The target was a tautomerase from Actinomycetes. Its binding site was a mostly helical surface, where charged and polar side chains surrounded a small hydrophobic patch.

Target sequence: MPTTKVETPLSDPLFEREVAKRLSFWWRQEGADLNHVLTRFADLPGHRVFSGPFPLGGAPGDDLATNLFAIVTCVVSHERDAAFRRRYALAVRAALGTRIPVDRIFVSFEPTDPADHFTPGTAWAEPSEETL

Starting minibinder, 89 residues: SRRRRKREMKRKYKEIEKMLKLSEKFVEEEGIDDQDLRESKMLFDYFFPEDFDPDNMNEEQLSDVEDLYEFIMWMIKNNPKLREFIRRQ

In silico complex, binder last:
Amino acid sequence: MPTTKVETPLSDPLFEREVAKRLSFWWRQEGADLNHVLTRFADLPGHRVFSGPFPLGGAPGDDLATNLFAIVTCVVSHERDAAFRRRYALAVRAALGTRIPVDRIFVSFEPTDPADHFTPGTAWAEPSEETL
Amino acid sequence: SRRRRKREMKRKYKEIEKMLKLSEKFVEEEGIDDQDLRESKMLFDYFFPEDFDPDNMNEEQLSDVEDLYEFIMWMIKNNPKLREFIRRQ
């Protein structure tokens, strides 16, 4: 189950819906089922994130709109290669880039084993050798 | 302009309706249960519930028309039998 976690001080339900829609279509075109694609947003105040010694959100009291950023973690199957990960990172950047400067979007990948994912459509009894 | 975008998206909405009707006819005539077509109908019903008004779309609805249109075109591009069926109509 591919999962994208977006941590950002930007809190805008319409933007969040738009991003989730764009990423879900991307995954669907890559063969994933729509109901197996998760996108979640978490609040991350800018004063709590640093690039080196510098706060990403600027000094306390700085204008939020001028210091937007996103920390993005993409949980994807370890079977996806570097070329796939690059294509998805670009898709993430394009979706978020409508509101967040692209040079302030940080994307990383956490590889996972599909066999360790338990979804609503998967039996929760004994594990099988089947993969996602 | 805003007025031009609304006219363009209304045209695309009508094309979505047309393509979905042709896709339903394709499924009926070919006897095919196709996941892409089922998902396209589910997306359409989600984006455009019964109270949707194509003559009075807000920014979110304009974006939804544009994105579903692109998805439908992608689906047709990647289904040669459907593409040929549509061409024959």
């Amino acid at each position: 189950m591919p999962t994208t976690k977006v941590e950002t001080p930007l809190s805008d339900p319409l933007f969040e819906r738009e991003v989730a829609k764009r990423l879900s279509f991307w995954w669907r075109q890559e063969g994933a089922d729509l109901n197996h694609v998760l996108t979640r947003f978490a609040d991350l105040p800018g004063h709590r994130v640093f690039s080196g010694p510098f706060p990403l959100g600027g000094a306390p009291g700085d204008d939020l709109a001028t210091n937007l950023f996103a920390i993005v973690t993409c949980v994807v199957s370890h079977e996806r290669d570097a070329a796939f990960r690059r294509r998805y990172a670009l898709a993430v950047r394009a979706a978020l880039g409508t509101r967040i400067p692209v040079d302030r979007i940080f994307v990383s990948f956490e590889p996972t084993d599909p066999a360790d994912h338990f979804t609503p459509g998967t039996a929760w009894a004994e594990p099988s050798e089947e993969t996602l | 302009s805003r007025r031009r975008r609304k006219r363009e998206m209304k045209r695309k909405y009508k094309e979505i309706e047309k393509m979905l009707k042709l896709s339903e006819k394709f499924v009926e005539e070919e006897g095919i249960d196709d996941q892409d077509l089922r998902e396209s109908k589910m997306l359409f019903d989600y984006f455009f519930p019964e109270d949707f008004d194509p003559d009075n779309m807000n920014e979110e609805q304009l974006s939804d028309v544009e994105d579903l249109y692109e998805f439908i075109m992608w689906m047709i591009k990647n289904n040669p039998k459907l593409r040929e069926f549509i061409r024959r109509q």

On the target, Phe25 and Leu34 formed the patch. Around it lay the basic Arg17, Lys21, Arg22 and Arg28, the acidic Glu18 and Asp33, and the neutral Leu14 and Gln29. The binder faced this surface with its second and third helices.

All structures and changes in binding described here were predicted by computation, and none was measured. Each variant was compared with the parent sequence, meaning the best design up to that point, and its changes were kept only if it ranked higher.

## Variant 1: p.Trp74Ala

Trp74, on the binder's third helix, rested against target Gln29. Cutting it back to alanine lowered predicted affinity. No reliable binding arrangement emerged, but the large ring probably supplied packing that a methyl group could not.

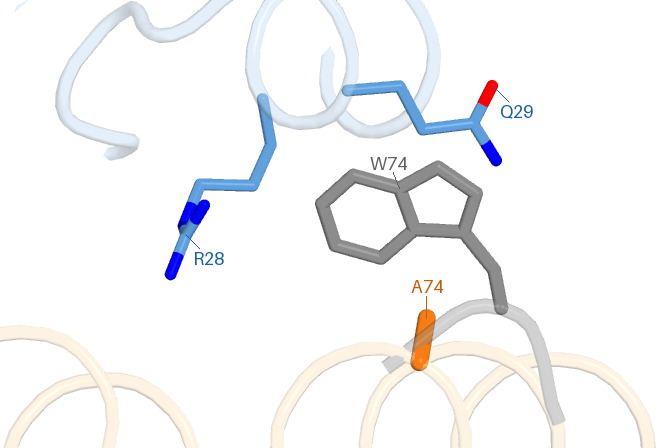
The p.Trp74Ala change near target Arg28 and Gln29, with the old side chain gray, the new one orange and target residues blue. Each close-up shows one of several predicted models, with close polar atoms joined by dashes; a bond that most other predictions lack is treated as absent in the text.

## Variant 2: p.Phe71Leu

One turn away, binder Phe71 lay against target Phe25 and Arg28. With leucine there, predicted binding was greatly improved, and this became the parent sequence. Leu71 touched target Phe25 and Gln29, while binder Glu39 gained a hydrogen bond to the target's Leu34 backbone and binder Phe47 reached target Arg17. The smaller hydrophobic side chain may have let both helices settle more snugly.

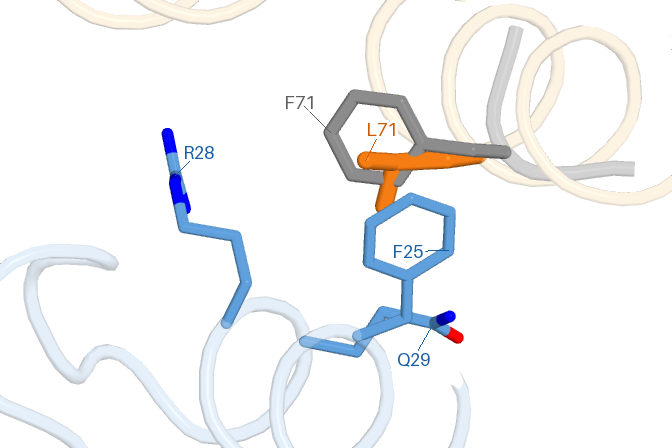
The p.Phe71Leu change beside target Phe25, Arg28 and Gln29.

## Variant 3: p.Glu60Gln

In the parent sequence, Glu60 on the third helix only grazed target Leu14. Its neutral counterpart, glutamine, ranked higher and was carried forward. Gln60 made just glancing contact with target Leu14 and Arg17, too little to explain the gain.

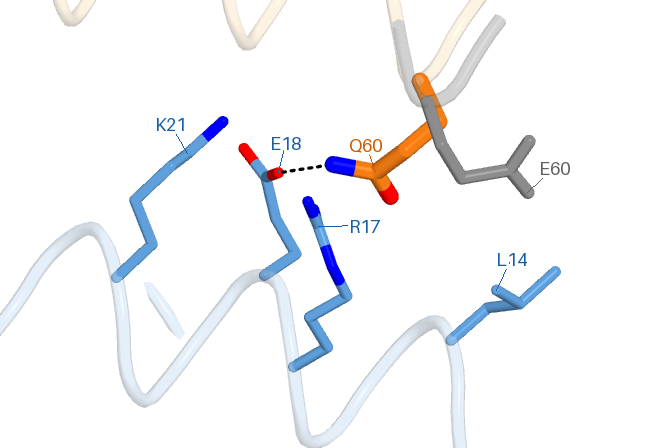
Target Leu14, Arg17, Glu18 and Lys21 around p.Glu60Gln.

## Variant 4: p.Gln35Lys/p.Glu39Asp/p.Leu43Val

On the binder's second helix, Gln35 hydrogen-bonded to target Asp33, Glu39 engaged target Arg28 and Leu34, and Leu43 covered target Phe25 and Leu34. Together, the changes were predicted to destabilize the complex. Lys35 still touched target Asp33, but Asp39 lacked the salt bridge to target Arg28, and neither shortened side chain reached target Leu34. Lost reach may have contributed.

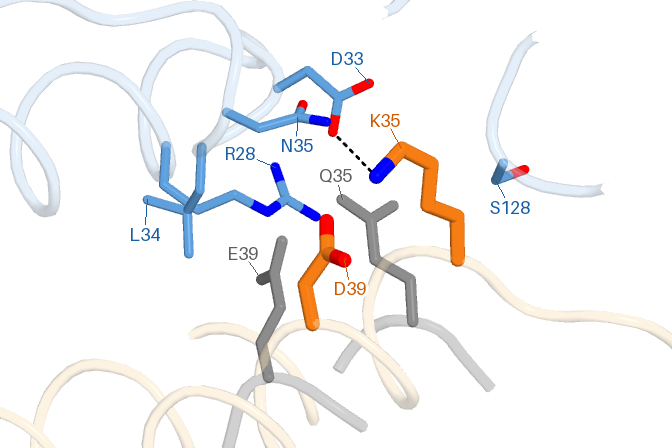
The p.Glu39Asp and p.Gln35Lys changes near target Arg28, Asp33 and Leu34.

## Variant 5: p.Leu71Phe

Binder Leu71, which touched target Phe25 and Gln29, was returned to phenylalanine. Predicted affinity was much lower. The ring again met target Phe25 and Arg28 without touching Gln29, supporting the idea that leucine's shape fitted better.

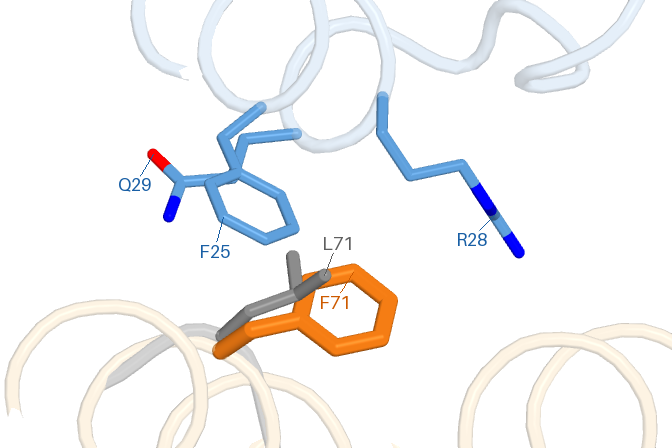
Target Phe25, Arg28 and Gln29 around p.Leu71Phe.

## Variant 6: p.Gln60Asn/p.Trp74Tyr/p.Met75Gln

Binder Gln60 skimmed target Leu14 and Arg17, Trp74 leaned on target Arg28 and Gln29, and Met75 brushed target Arg28. The variant ranked far lower and could not be placed confidently. Losing tryptophan's broad surface was a plausible cause, though the three effects could not be separated.

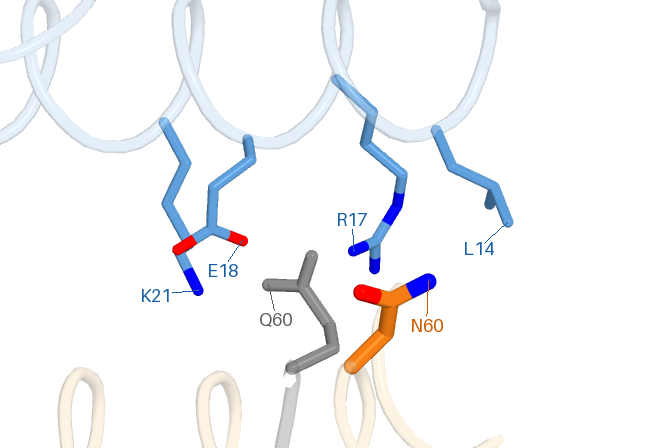
The p.Gln60Asn change near target Leu14, Arg17, Glu18 and Lys21.

## Variant 7: p.Gln35Lys

Binder Gln35, the hydrogen-bond partner of target Asp33, became lysine with no accompanying change. Predicted binding was reduced. Lys35 formed a salt bridge with that aspartate but sat near the target's positive Arg28, and binder Glu39 lost its hydrogen bond to the target backbone. Those costs may have outweighed the new attraction.

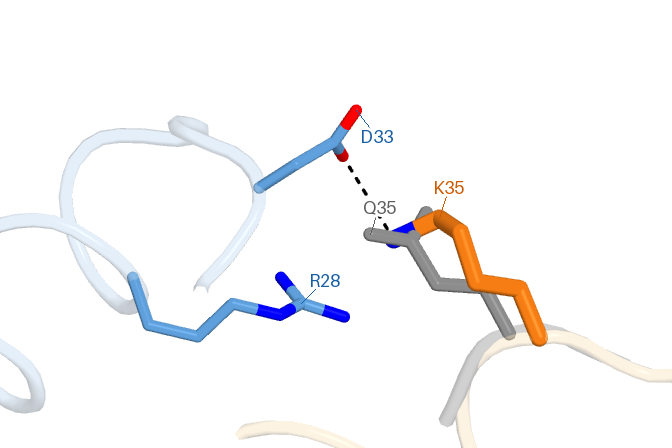
The p.Gln35Lys change beside target Arg28 and Asp33.

## Variant 8: p.Glu39Asp

Binder Glu39 paired with target Arg28 and hydrogen-bonded to the backbone of target Leu34. Shortening it left predicted binding essentially unchanged, so the parent sequence stayed. Asp39 kept the salt bridge and still touched target Leu34, which perhaps sufficed, although binder Gln35 and Tyr46 lost their hydrogen bonds to the target.

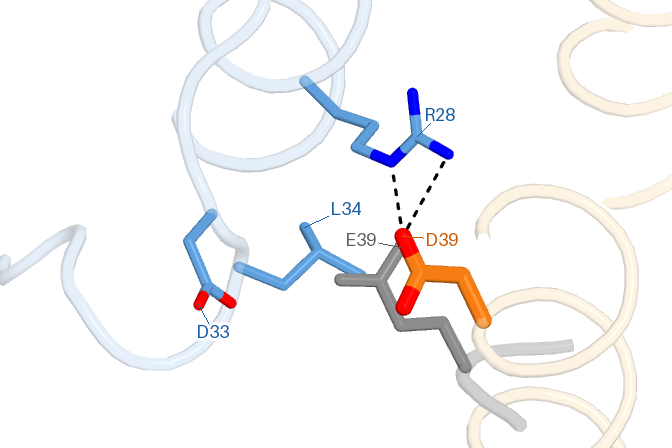
Target Arg28, Asp33 and Leu34 around p.Glu39Asp.

## Variant 9: p.Leu43Asp/p.Leu68Trp/p.Trp74Asn

Binder Leu43 sat on the hydrophobic patch, Leu68 grazed target Phe25, and Trp74 contacted target Arg28 and Gln29. This combination was predicted to destabilize the complex severely, and it gave no dependable structure. Placing a charge against the patch and removing the ring at position 74 were both possible liabilities.

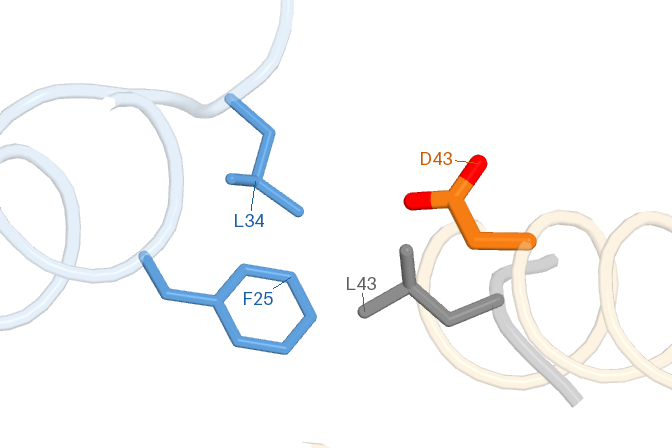
The p.Leu43Asp change, overlaid on the earlier design's pose, near target Phe25 and Leu34.

## Variant 10: p.Gln35Asp

Aspartate replaced binder Gln35, which hydrogen-bonded to target Asp33. The variant ranked lower. Asp35 made no lasting target contact, probably because the two acids repelled each other, and binder Glu39 and Tyr46 also lost hydrogen bonds to the target.

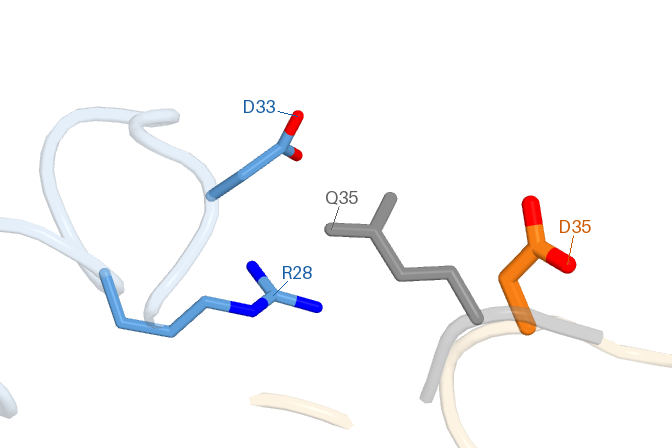
The p.Gln35Asp change near target Arg28 and Asp33.

## Variant 11: p.Gln35Lys/p.Leu37Tyr/p.Leu43Val

Binder Gln35 bonded to target Asp33, Leu37 had no consistent target contact, and Leu43 touched target Phe25 and Leu34. The trio was predicted to stabilize the complex, and all three changes entered the parent sequence.

Lys35 formed a salt bridge with target Asp33, Val43 retained contact with target Phe25, and Tyr37 found no steady partner. Binder Glu39 kept the backbone hydrogen bond it had lost with p.Gln35Lys alone. That may have helped, but no single change could be credited.

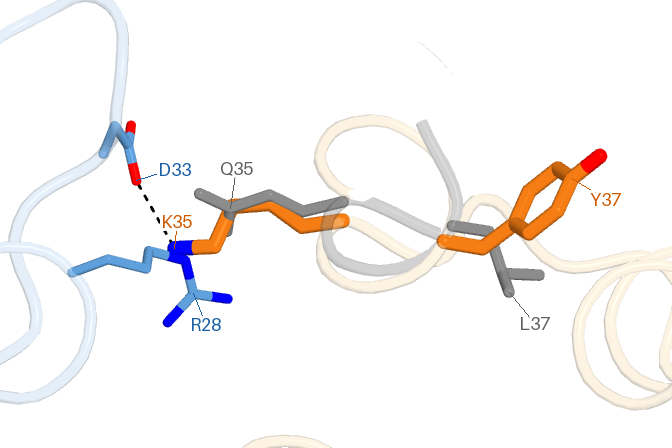
The p.Gln35Lys and p.Leu37Tyr changes with target Arg28 and Asp33.

## Variant 12: p.Ser63Trp/p.Asp67Arg/p.Leu71Val

Binder Ser63 hydrogen-bonded to target Glu18 and Lys21, Asp67 paired with that lysine, and Leu71 now touched target Phe25, Arg28 and Gln29. Predicted affinity fell sharply, leaving the binder's placement uncertain. Added bulk at position 63 and a positive charge facing target Lys21 could both have disrupted this polar network.

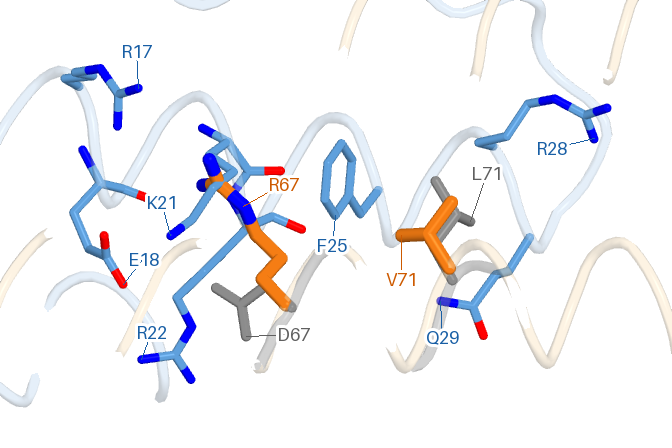
The p.Asp67Arg and p.Leu71Val changes, overlaid on the earlier design's pose, near target Glu18, Lys21, Phe25 and Arg28.

## Variant 13: p.Gln60Glu/p.Asp67Phe/p.Trp74His

Binder Gln60 lay against target Arg17, Asp67 against target Lys21 and Phe25, and Trp74 against target Gln29. Replacing all three greatly reduced predicted binding. No trustworthy arrangement was found, but phenylalanine could not have kept the salt bridge to target Lys21, and histidine offered less surface than tryptophan.

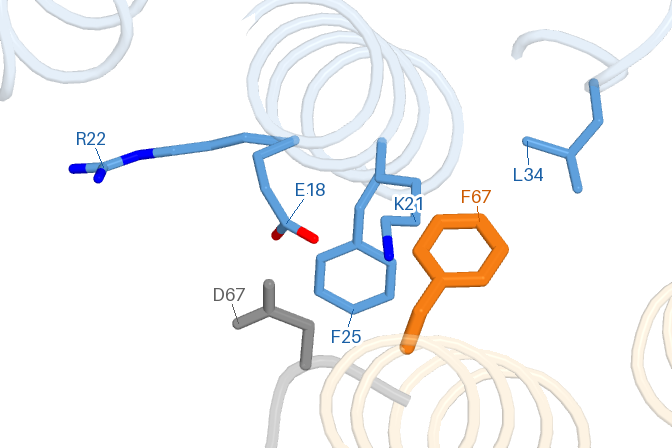
The p.Asp67Phe change among target Glu18, Lys21, Arg22, Phe25 and Leu34.

## Variant 14: p.Lys35Ala/p.Ser63Asn/p.Asp64Asn

Binder Lys35 paired with target Asp33, Ser63 bonded to target Glu18 and Lys21, and Asp64 bridged target Arg17 and Lys21. The result ranked far below the parent sequence. Its contacts were unresolved, though removing charged partners from both helices probably mattered.

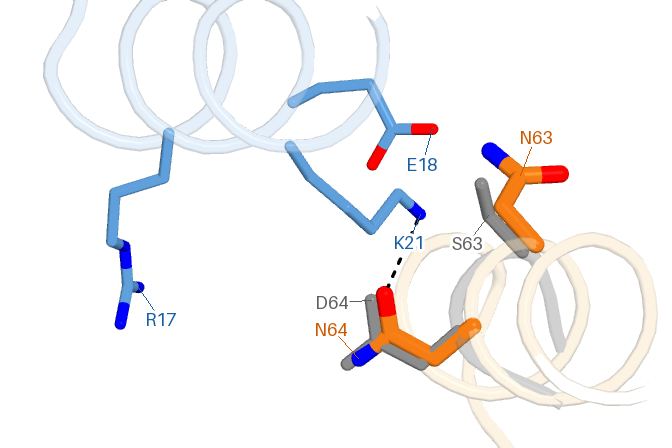
Target Arg17, Glu18 and Lys21 beside p.Asp64Asn and p.Ser63Asn.

## Variant 15: p.Asp36Ala/p.Asp67Asn/p.Leu71Phe

Binder Asp36 and Asp67 formed salt bridges with target Arg28 and Lys21, respectively, while Leu71 nestled against target Phe25, Arg28 and Gln29. Much lower predicted affinity followed, with no convincing bound structure. Phenylalanine at position 71 had already been costly alone, so the share due to the lost acids was unclear.

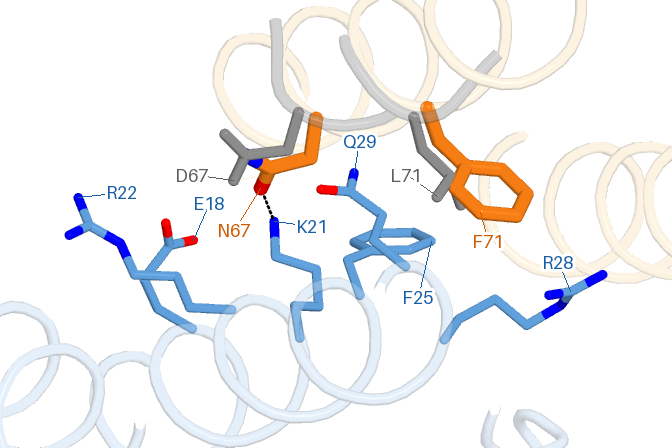
The p.Asp67Asn and p.Leu71Phe changes near target Lys21, Phe25, Arg28 and Gln29.

## Variant 16: p.Phe47Gln

Phe47, on the binder's second helix, spanned target Arg17, Lys21 and Phe25. Glutamine was predicted to destabilize the complex. It only brushed the same three residues, suggesting that the ring had provided useful packing against the target's aromatic ring and the hydrocarbon stems of its basic side chains.

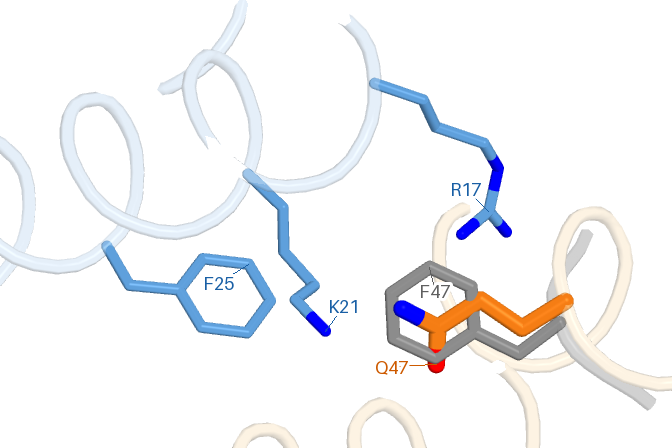
Target Arg17, Lys21 and Phe25 around p.Phe47Gln.

## Variant 17: p.Asp36Asn/p.Glu39Asp/p.Asp64Tyr

Binder Asp36 and Glu39 both paired with target Arg28, and Asp64 with target Arg17 and Lys21. Predicted binding was greatly reduced, and the interface could not be modelled reliably. Since p.Glu39Asp alone had been tolerated in an earlier parent sequence, the two charge-removing changes were the likelier causes.

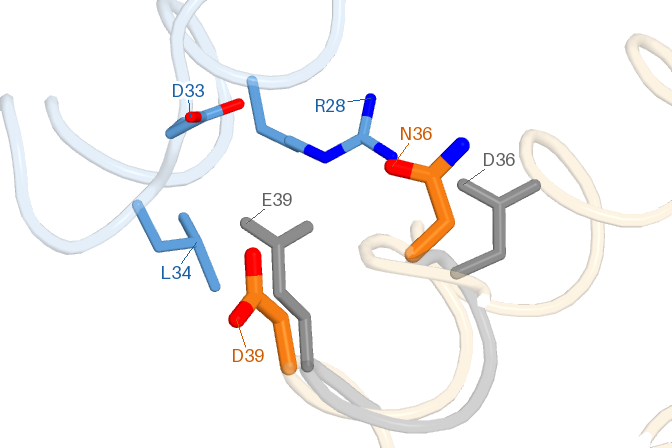
The p.Glu39Asp and p.Asp36Asn changes, overlaid on the earlier design's pose, near target Arg28, Asp33 and Leu34.

## Variant 18: p.Ser40Met/p.Phe47Tyr/p.Gln60Glu

Binder Ser40 had no regular target partner, Phe47 touched target Arg17, Lys21 and Phe25, and Gln60 met target Arg17. This variant ranked much lower. Met40 remained unengaged and Glu60 touched target Leu14. Binder Tyr47 and Val43 both missed target Phe25, although binder Leu68 now reached it. Rearranged packing on the patch may have added to the cost of restoring Glu60.

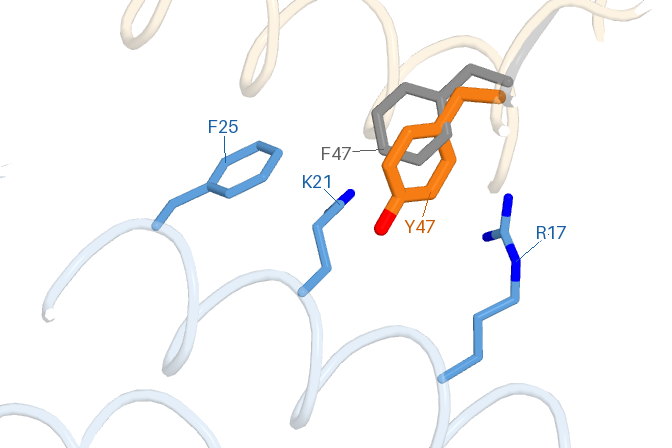
The p.Phe47Tyr change beside target Arg17, Lys21 and Phe25.

## Variant 19: p.Phe44Tyr

Binder Phe44, which made no sustained target contact, gained a hydroxyl group. Predicted affinity was about the same, and the change was not kept. Binder Glu39 lost some packing against target Arg28, but Tyr44 stayed out of the interface, which probably explained the tolerance.

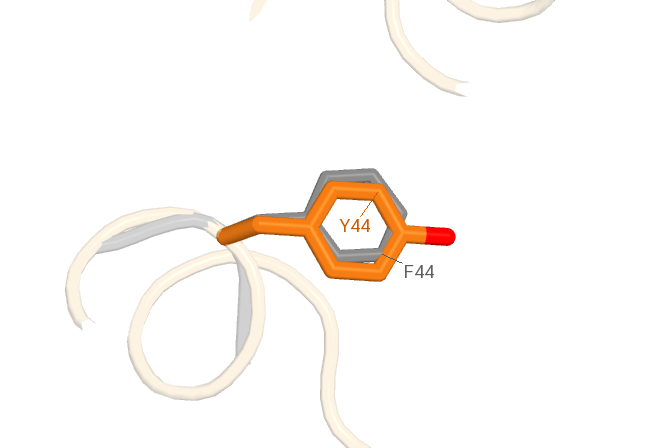
The p.Phe44Tyr change, with no target residue close enough to draw.

## What the predictions favored

The best design was variant 11, carrying p.Gln35Lys/p.Leu37Tyr/p.Leu43Val/p.Glu60Gln/p.Phe71Leu relative to the start. It ranked far higher than the starting design, and its interface was predicted with confidence.

Final sequence: SRRRRKREMKRKYKEIEKMLKLSEKFVEEEGIDDKDYRESKMVFDYFFPEDFDPDNMNEQQLSDVEDLYELIMWMIKNNPKLREFIRRQ

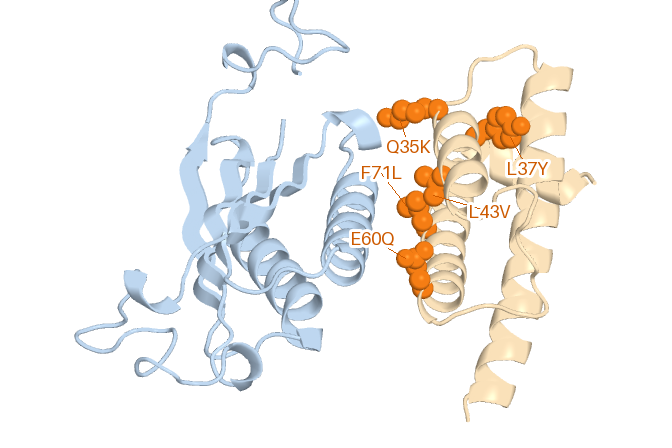
The whole final complex, with the target pale blue, the binder pale orange and side chains that differ from the start as orange spheres.

The predictions favored a binder that surrounded target Phe25 with well-fitted hydrophobic side chains: leucine at position 71, phenylalanine at 47, and valine or leucine at 43. Tryptophan at 74 extended the packing to target Gln29. Single changes supported the choices at 47, 71 and 74, as well as glutamine over glutamate at 60.

Around that center, the favored designs matched the target's bases with acids. Binder Asp36 and an acid at 39 faced target Arg28, while binder Asp64 and Asp67, assisted by Ser63, engaged the region around target Arg17 and Lys21. Evidence for this network came mostly from combined changes, so each member's importance was less certain. Binder position 35 suited glutamine, or lysine when accompanied by Tyr37 and Val43.

The predictions argued against phenylalanine at binder position 71, aspartate at 35, glutamine at 47 and alanine at 74, and against combinations that put charge on the hydrophobic patch or stripped away the acids facing the target's basic residues.